# Side-chain substitutions in a 66-residue minibinder

The target is the Tetracyclin repressor-like C-terminal domain-containing protein from Weeksellaceae.

Target sequence: MKKIKTDFETHLWADSRKRSGLQLMETFFQFNDLDASKRTLHSIMNHAVKSNSWIKEDPSVLFHFRQSMQSFVRAGYLITLKEKKWGVNTQLEHVSPLVLGLLSEKEYQNPLLVFKKAFKEYSIKEFDYFMSGMVYFSLGIYDHLPERNIMNPYIYLIKMLDAAHLILERRGKK

Starting binder sequence: SSKDMEITFQLFTQILEIIKKLVKIIERNPDPKNPIRQKAQKALKKAVKIKDDLVDILFELDDEDN

Structure prediction before any mutation:
């Protein structure tokens, strides 16, 4: 039984109106490991680009993941509204290419840039349409992907996951 | 093309794995004077450039489908 994923959805619906974007991201990562989330996104993308592939994840996992990512994107947007002084970075850290992932050094030093750039290019609604389209295609609900660009929103979602994880790690250090 | 997208995404996936392994080698060899660390860091810089180029290619292929 996947009770943990059901509890995450229930927890997100409880009272999100009173939570900051950072609190919502903390909740997201309590239920959705960073590496697991990126692997699920990669699996969805691999299925979309590879003509003879199949999706590894159970349908319920994909359905819950789509809901979790929708909440994550909303949390990311709230961060851009409230944390306008995220220009101060962690200049005392050595840059590790593993931690960089898809982030540039500039984005690693100032991870808020990732969210600002993403929401300058795509609205929350556009990210939701992307996630819905990709997940429903993976589930067989849709016969075709949207004709829209799929790599750019995918790259932004991966970068936002990395950036959010960095923000939370840095705020947890003293 | 659809085939080029598939191949390029596979290469992108593979370069990310190479980057992860190179970082592990660097972490296991902490002495900055160790030639293994120095060569791994040089290789890592090249791998990151390849990763960036692969992302650019993915974007170009994605735009062609629009």
């Amino acid at each position: 039984m996947k009770k943990i994923k059901t509890d995450f959805e229930t927890h997100l619906w409880a009272d999100s109106r009173k939570r900051s974007g950072l609190q919502l991201m903390e909740t997201f990562f309590q239920f959705n490991d960073l590496d697991a989330s990126k692997r699920t996104l990669h699996s969805i993308m691999n299925h979309a680009v590879k003509s003879n592939s199949w999706i590894k994840e159970d349908p319920s996992v994909l359905f819950h993941f789509r809901q979790s990512m929708q909440s994550f994107v909303r949390a990311g947007y709230l961060i851009t509204l409230k944390e306008k002084k995220w220009g101060v970075n962690t200049q005392l850290e050595h840059v590790s290419p593993l931690v960089l992932g898809l982030l540039s050094e500039k984005e690693y030093q100032n991870p808020l840039l990732v969210f600002k750039k993403a929401f300058k290019e795509y609205s929350i609604k556009e990210f939701d349409y992307f996630m819905s389209g990709m997940v429903y295609f993976s589930l067989g609900i849709y016969d075709h992907l949207p004709e829209r660009n799929i790599m750019n929103p995918y790259i932004y979602l991966i970068k936002m996951l990395d950036a959010a994880h960095l923000i939370l790690e840095r705020r947890g250090k003293k | 093309s659809s085939k080029d997208m598939e191949i390029t995404f596979q290469l992108f996936t593979q370069i990310l794995e190479i980057i992860k392994k190179l970082v592990k080698i660097i972490e296991r060899n902490p002495d900055p004077k160790n030639p293994i660390r120095q060569k791994a860091q040089k290789a890592l810089k090249k791998a990151v450039k390849i990763k960036d180029d692969l992302v650019d290619i993915l974007f170009e292929l994605d735009d062609e489908d629009n």

All structures and binding effects described here are computed predictions, not measurements.

## 1. Leucine in place of Glu6

Glu6, on the binder's first helix, lies against target Lys50. Carrying leucine here, the binder is predicted to bind worse than the parent sequence, meaning the best design so far, which stays unchanged.

The candidate cannot be placed reliably on the target, so its contacts are unknown. A plausible cause is the loss of a negative charge beside the positive lysine.

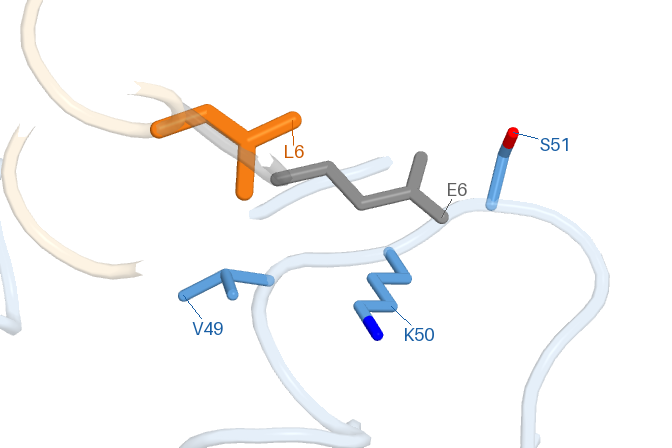
Leucine in place of Glu6 near target Val49, Lys50 and Ser51, with the old side chain gray, the new one orange and target residues blue. Throughout, dashed lines are the polar contacts of just the one model drawn; the text counts only contacts that most of the models share.

## 2. Glutamine in place of Asp65

Asp65, at the end of the binder's second helix, has no lasting contact with the target. Between the parent sequence and this candidate, the prediction favors neither, and aspartate stays.

Glutamine also fails to engage the target, which probably explains why removing the charge matters little.

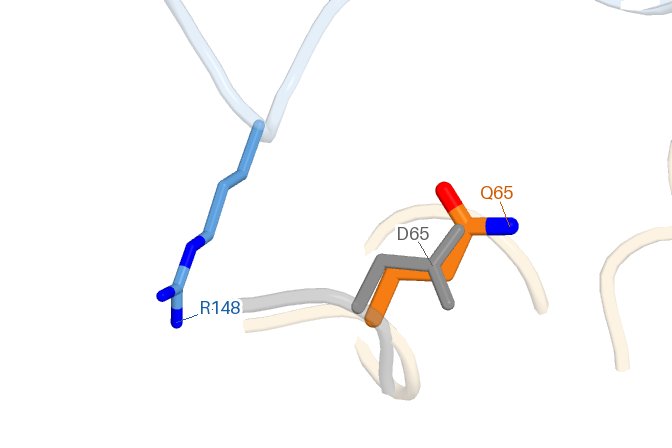
Glutamine in place of Asp65, shown with target Arg148.

## 3. Arginine in place of Leu58

Binder Leu58, on the second helix, rests on target Met151. The candidate's predicted affinity, set against the parent sequence, comes out even, so leucine is retained.

Arginine touches target Met151 and Ile155 and hydrogen-bonds to Asn149. The binder shifts, gaining contacts with target Leu145 and Pro146 while losing others, including that of binder Thr13 against target His42. Arginine's long aliphatic stem may stand in for leucine, with the other gains and losses cancelling.

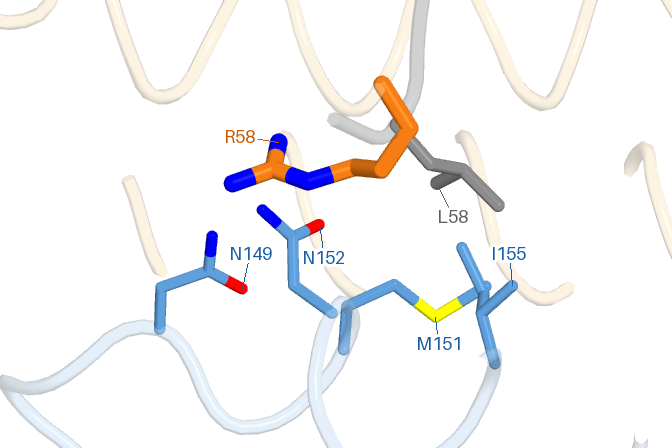
Arginine in place of Leu58 near target Asn149, Met151 and Ile155, with the old binder superimposed on the new pose.

## 4. Tyrosine in place of Phe9

Phe9, on the binder's first helix, nestles among target His42, Met45, Asn46, Val49, Met151 and Tyr154. With tyrosine, the binder is expected to bind far worse than the parent sequence, and the substitution is dropped.

No dependable binding arrangement emerges. Tyrosine adds only a hydroxyl, so the likely problem is a snug, largely nonpolar pocket that offers this group no room or hydrogen-bonding partner.

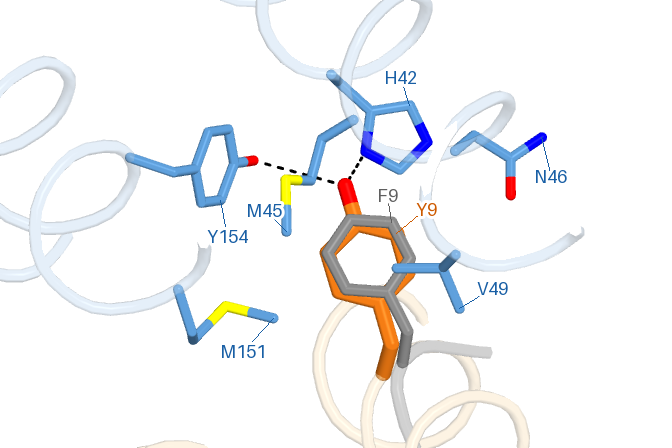
Tyrosine in place of Phe9 among target His42, Met45, Asn46, Val49, Met151 and Tyr154.

## 5. Tyrosine in place of Leu58

This substitution puts an aromatic ring where binder Leu58 meets target Met151. Of the two designs, the better predicted binder is the parent sequence, which keeps its leucine.

The candidate's position on the target is uncertain. Since flexible arginine is tolerated here, the trouble may be the ring's rigid bulk more than its polar tip.

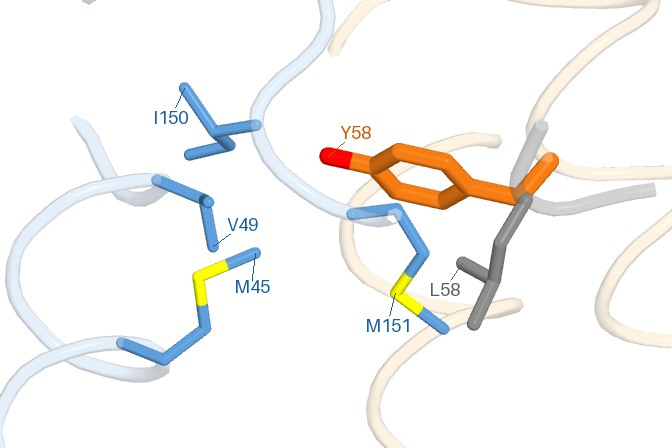
Tyrosine in place of Leu58 near target Met45, Val49, Ile150 and Met151.

## 6. Phenylalanine in place of Asp52

Asp52, on the binder's second helix, makes no consistent contact with the target. Set against the parent sequence, the candidate comes out ahead in computed affinity, and Phe52 is carried forward.

The ring lies against Leu102 and Leu103 in a target loop. Elsewhere, binder Val55 meets target Ile155 and binder Asp62 hydrogen-bonds to the backbone of target Asn152, while binder Phe59 leaves target Met151. The gain probably comes from covering nonpolar leucine surface that a short, charged aspartate cannot use.

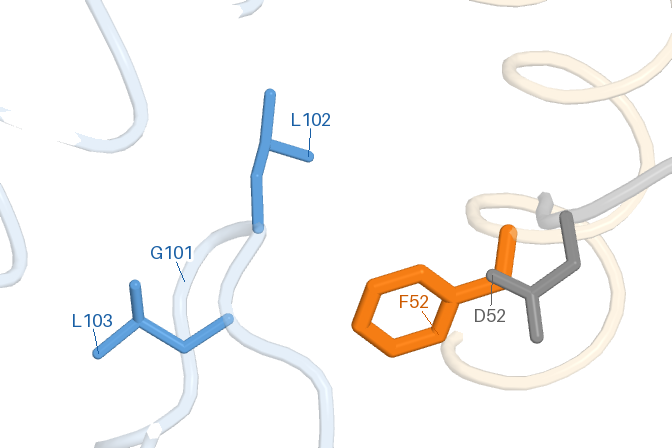
Phenylalanine in place of Asp52 beside target Gly101, Leu102 and Leu103.

## 7. Phenylalanine in place of Met5

In the new parent sequence, Met5 on the first helix touches target Met151. Carrying phenylalanine here, the binder is predicted to bind worse, so methionine stays.

The ring reaches target Val49, Ile150 and Met151. However, binder Phe12 trades target Leu102 for His42, and binder Val55 loses target Ile155. The stiffer side chain may win local contacts at the expense of the wider fit.

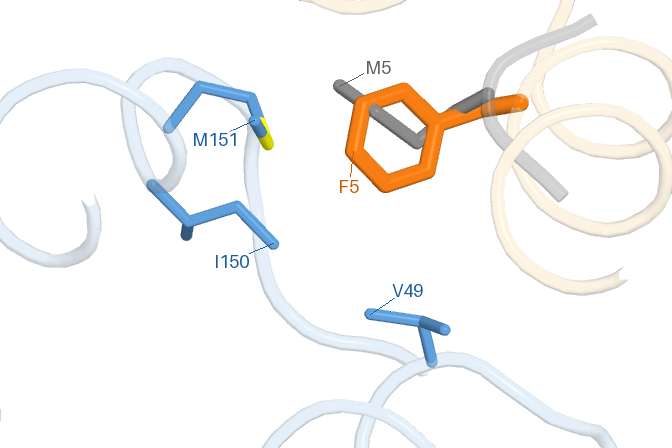
Phenylalanine in place of Met5 near target Val49, Ile150 and Met151.

## 8. Valine in place of Phe52

Binder Phe52 covers target Leu102 and Leu103. Of the parent sequence and the valine candidate, the better modelled binder is the parent, which is kept.

Valine has no stable hold on either leucine, and binder Val23 loses contact with target Leu98. Nonpolar character alone seems insufficient, as valine is probably too short to reach the loop.

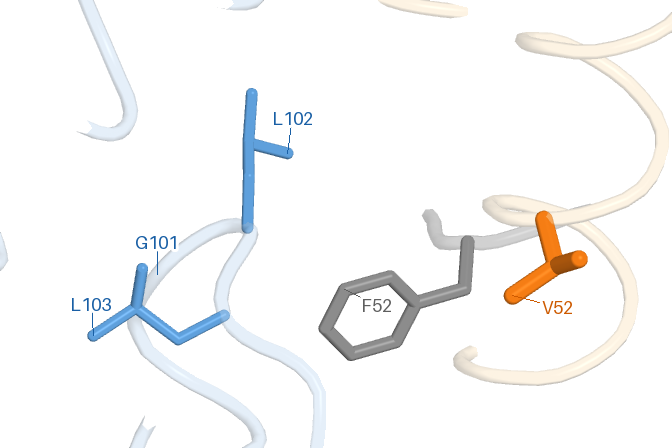
Valine in place of Phe52, shown with target Gly101, Leu102 and Leu103.

## 9. Glutamine in place of Phe52

Here a flexible, polar side chain replaces the same binder ring beside target Leu102 and Leu103. The candidate's predicted affinity comes out far behind that of the parent sequence, and Phe52 remains.

Glutamine finds no lasting partner, and binder Val55 separates from target Ile155. Like aspartate and valine, it presumably leaves the leucines uncovered, although the contacts do not clearly explain why its penalty is so large.

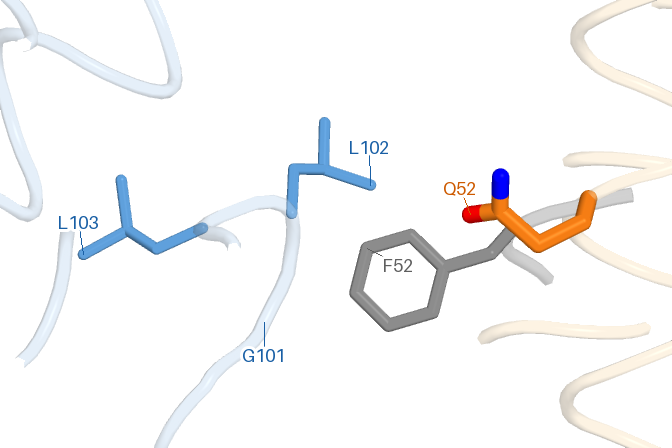
Glutamine in place of Phe52, shown with target Gly101, Leu102 and Leu103.

## 10. Glycine in place of Asp62

Asp62, late in the binder's second helix, contacts target Asn149 and Met151. It also hydrogen-bonds to the target backbone at Ile150, Met151 and Asn152, and to the Asn152 side chain. Carrying glycine, the binder is predicted to bind better than the parent sequence, and this candidate becomes the parent.

Glycine only grazes target Asn149, Met151 and Asn152, while binder Asp63 gains a hydrogen bond to target Asn152. Burying a carboxylate means stripping away its water, and Asp62's hydrogen bonds may not repay that cost. Removing the side chain could also relieve crowding.

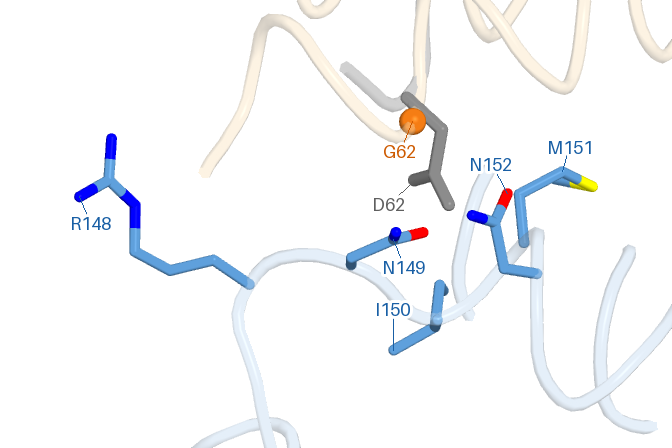
Glycine in place of Asp62 beside target Arg148 through Asn152.

## 11. Methionine in place of Phe59

Phe59, on the binder's second helix, leans on target Asn152 and Ile155. Of the two designs, the better predicted binder is the candidate, so Met59 joins Phe52 and Gly62 in the parent sequence.

Methionine keeps those contacts and adds target Tyr156, though binder Glu6 loses a contact with target Val49. A flexible nonpolar chain may follow this helical surface more closely than a flat ring can.

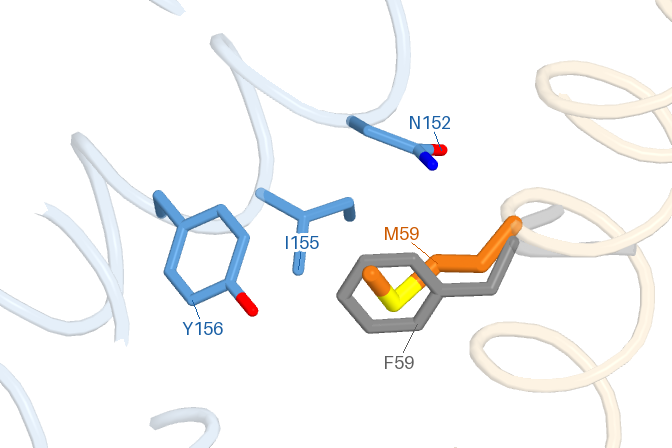
Methionine in place of Phe59 near target Asn152, Ile155 and Tyr156.

## 12. Glutamine in place of Lys51

Lys51, on the binder's second helix, hydrogen-bonds to the backbone of target Leu98, Val99 and Gly101 and lies along Leu102. In computed affinity, the glutamine candidate falls far behind the parent sequence and is set aside.

There is no trustworthy model of this complex. Lysine's positive tip probably caps the carbonyl oxygens exposed where a target helix ends, a role that shorter, neutral glutamine would fill poorly.

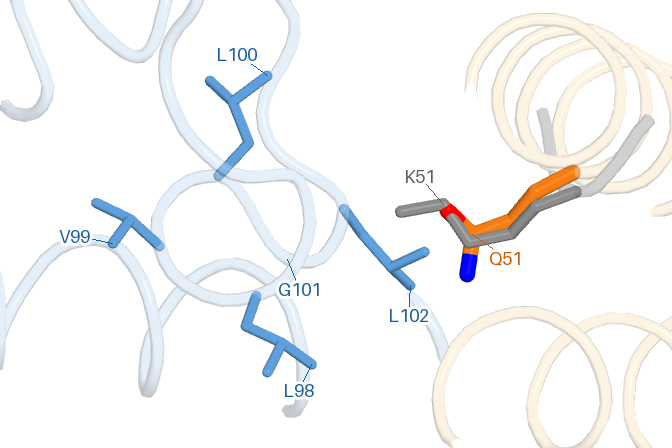
Glutamine in place of Lys51 beside target Leu98 through Leu102.

## 13. Tyrosine in place of Lys51

An aromatic side chain now replaces the binder lysine that engages the target backbone at Leu98, Val99 and Gly101. With tyrosine, the binder is expected to bind far worse than the parent sequence, so Lys51 stays.

The binder docks differently, with the tyrosine against target Met151 and Tyr154. A neutral hydroxyl apparently cannot replace lysine's charged amino group, which may help fix the binder's orientation.

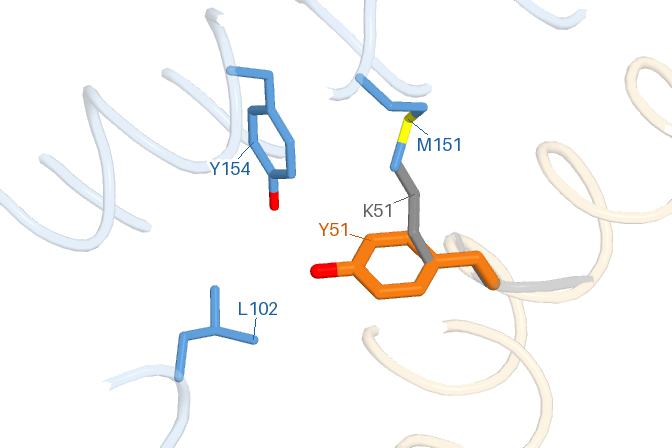
Tyrosine in place of Lys51 with target Leu102, Met151 and Tyr154, the old binder superimposed on the new pose.

## 14. Asparagine in place of Val48

Val48, on the binder's second helix, touches target Val99. Of the parent sequence and this candidate, neither is clearly the better predicted binder, and valine is kept.

Asparagine contacts target Pro97 instead. The position may be exposed enough to accept a small polar side chain and a change of partner.

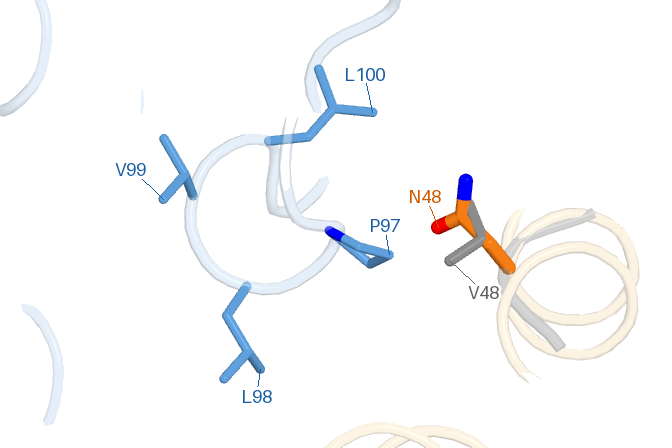
Asparagine in place of Val48 near target Pro97 through Leu100.

## 15. Leucine in place of Phe9

This substitution puts a smaller nonpolar side chain in the target pocket around binder Phe9, formed by His42, Met45, Asn46, Val49, Met151 and Tyr154. The candidate's predicted affinity comes out far behind that of the parent sequence, which stands.

Leucine still touches target His42, Met45 and Asn46 but misses Val49, Met151 and Tyr154. It appears unable to span the pocket as the ring does.

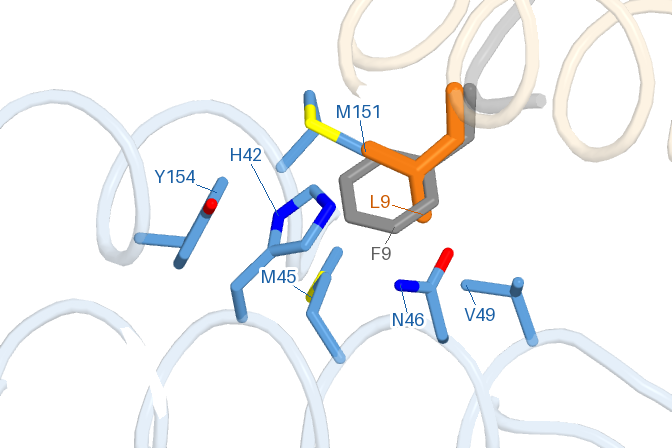
Leucine in place of Phe9 among target His42, Met45, Asn46, Val49, Met151 and Tyr154.

## 16. Isoleucine in place of Phe9

Binder Phe9 bridges the target helices that bear His42 and Tyr154. Carrying isoleucine instead, the binder is predicted to bind far worse than the parent sequence, and phenylalanine is retained.

The candidate has no well-defined placement on the target. Like leucine, isoleucine probably underfills the pocket, and its branch near the backbone may further hinder the fit.

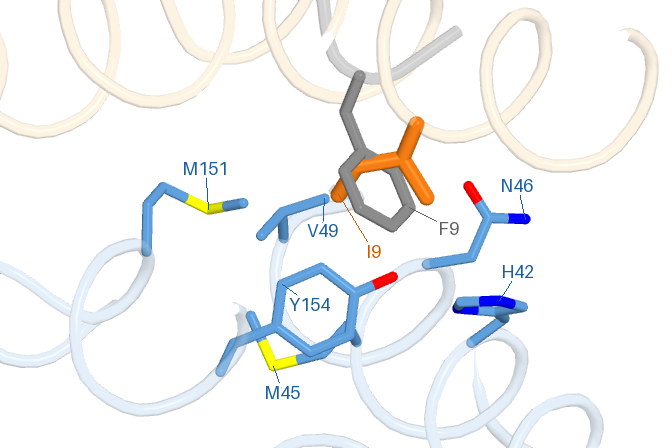
Isoleucine in place of Phe9 among target His42, Met45, Asn46, Val49, Met151 and Tyr154.

## The best design and what the target wants

The best design carries phenylalanine in place of Asp52, methionine in place of Phe59 and glycine in place of Asp62. It is predicted to bind far better than the starting sequence, and its interface is modelled with confidence.

Final binder sequence: SSKDMEITFQLFTQILEIIKKLVKIIERNPDPKNPIRQKAQKALKKAVKIKFDLVDILMELGDEDN

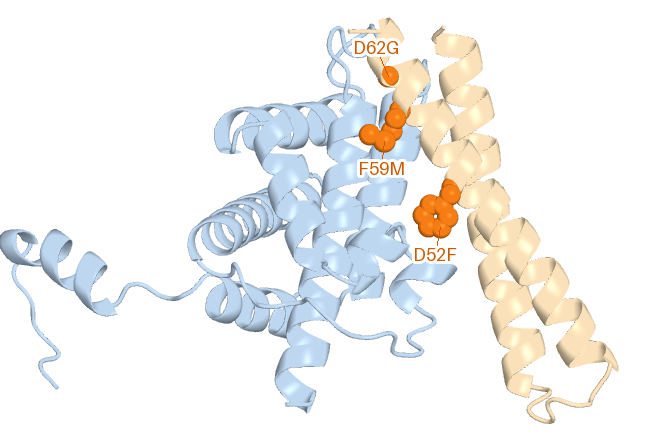
The whole final complex, with the target pale blue, the binder pale orange and the side chains that differ from the start as orange spheres.

The predictions favor a binder anchored by Phe9 and Lys51. Phe9 fills the pocket between target His42 and Tyr154, where neither an added hydroxyl nor a smaller aliphatic side chain is tolerated. Lys51 offers a long, positive hydrogen-bond donor to the target backbone at Leu98, Val99 and Gly101, and both neutral replacements fare much worse.

Around these anchors, the predictions favor a large nonpolar ring at binder position 52 to cover target Leu102 and Leu103, and flexible methionine at position 59 against target Asn152, Ile155 and Tyr156. Glycine is preferred to aspartate at position 62. In the final model its backbone hydrogen-bonds to target Asn149, while binder Asp63 bonds to target Asn152.

Binder positions 48 and 65 accept the polar substitutions tried, and position 58 accepts leucine or arginine. The predictions argue against aromatic rings in place of binder Met5 or Leu58, short or polar side chains at position 52, and leucine in place of the acidic Glu6 that faces target Lys50.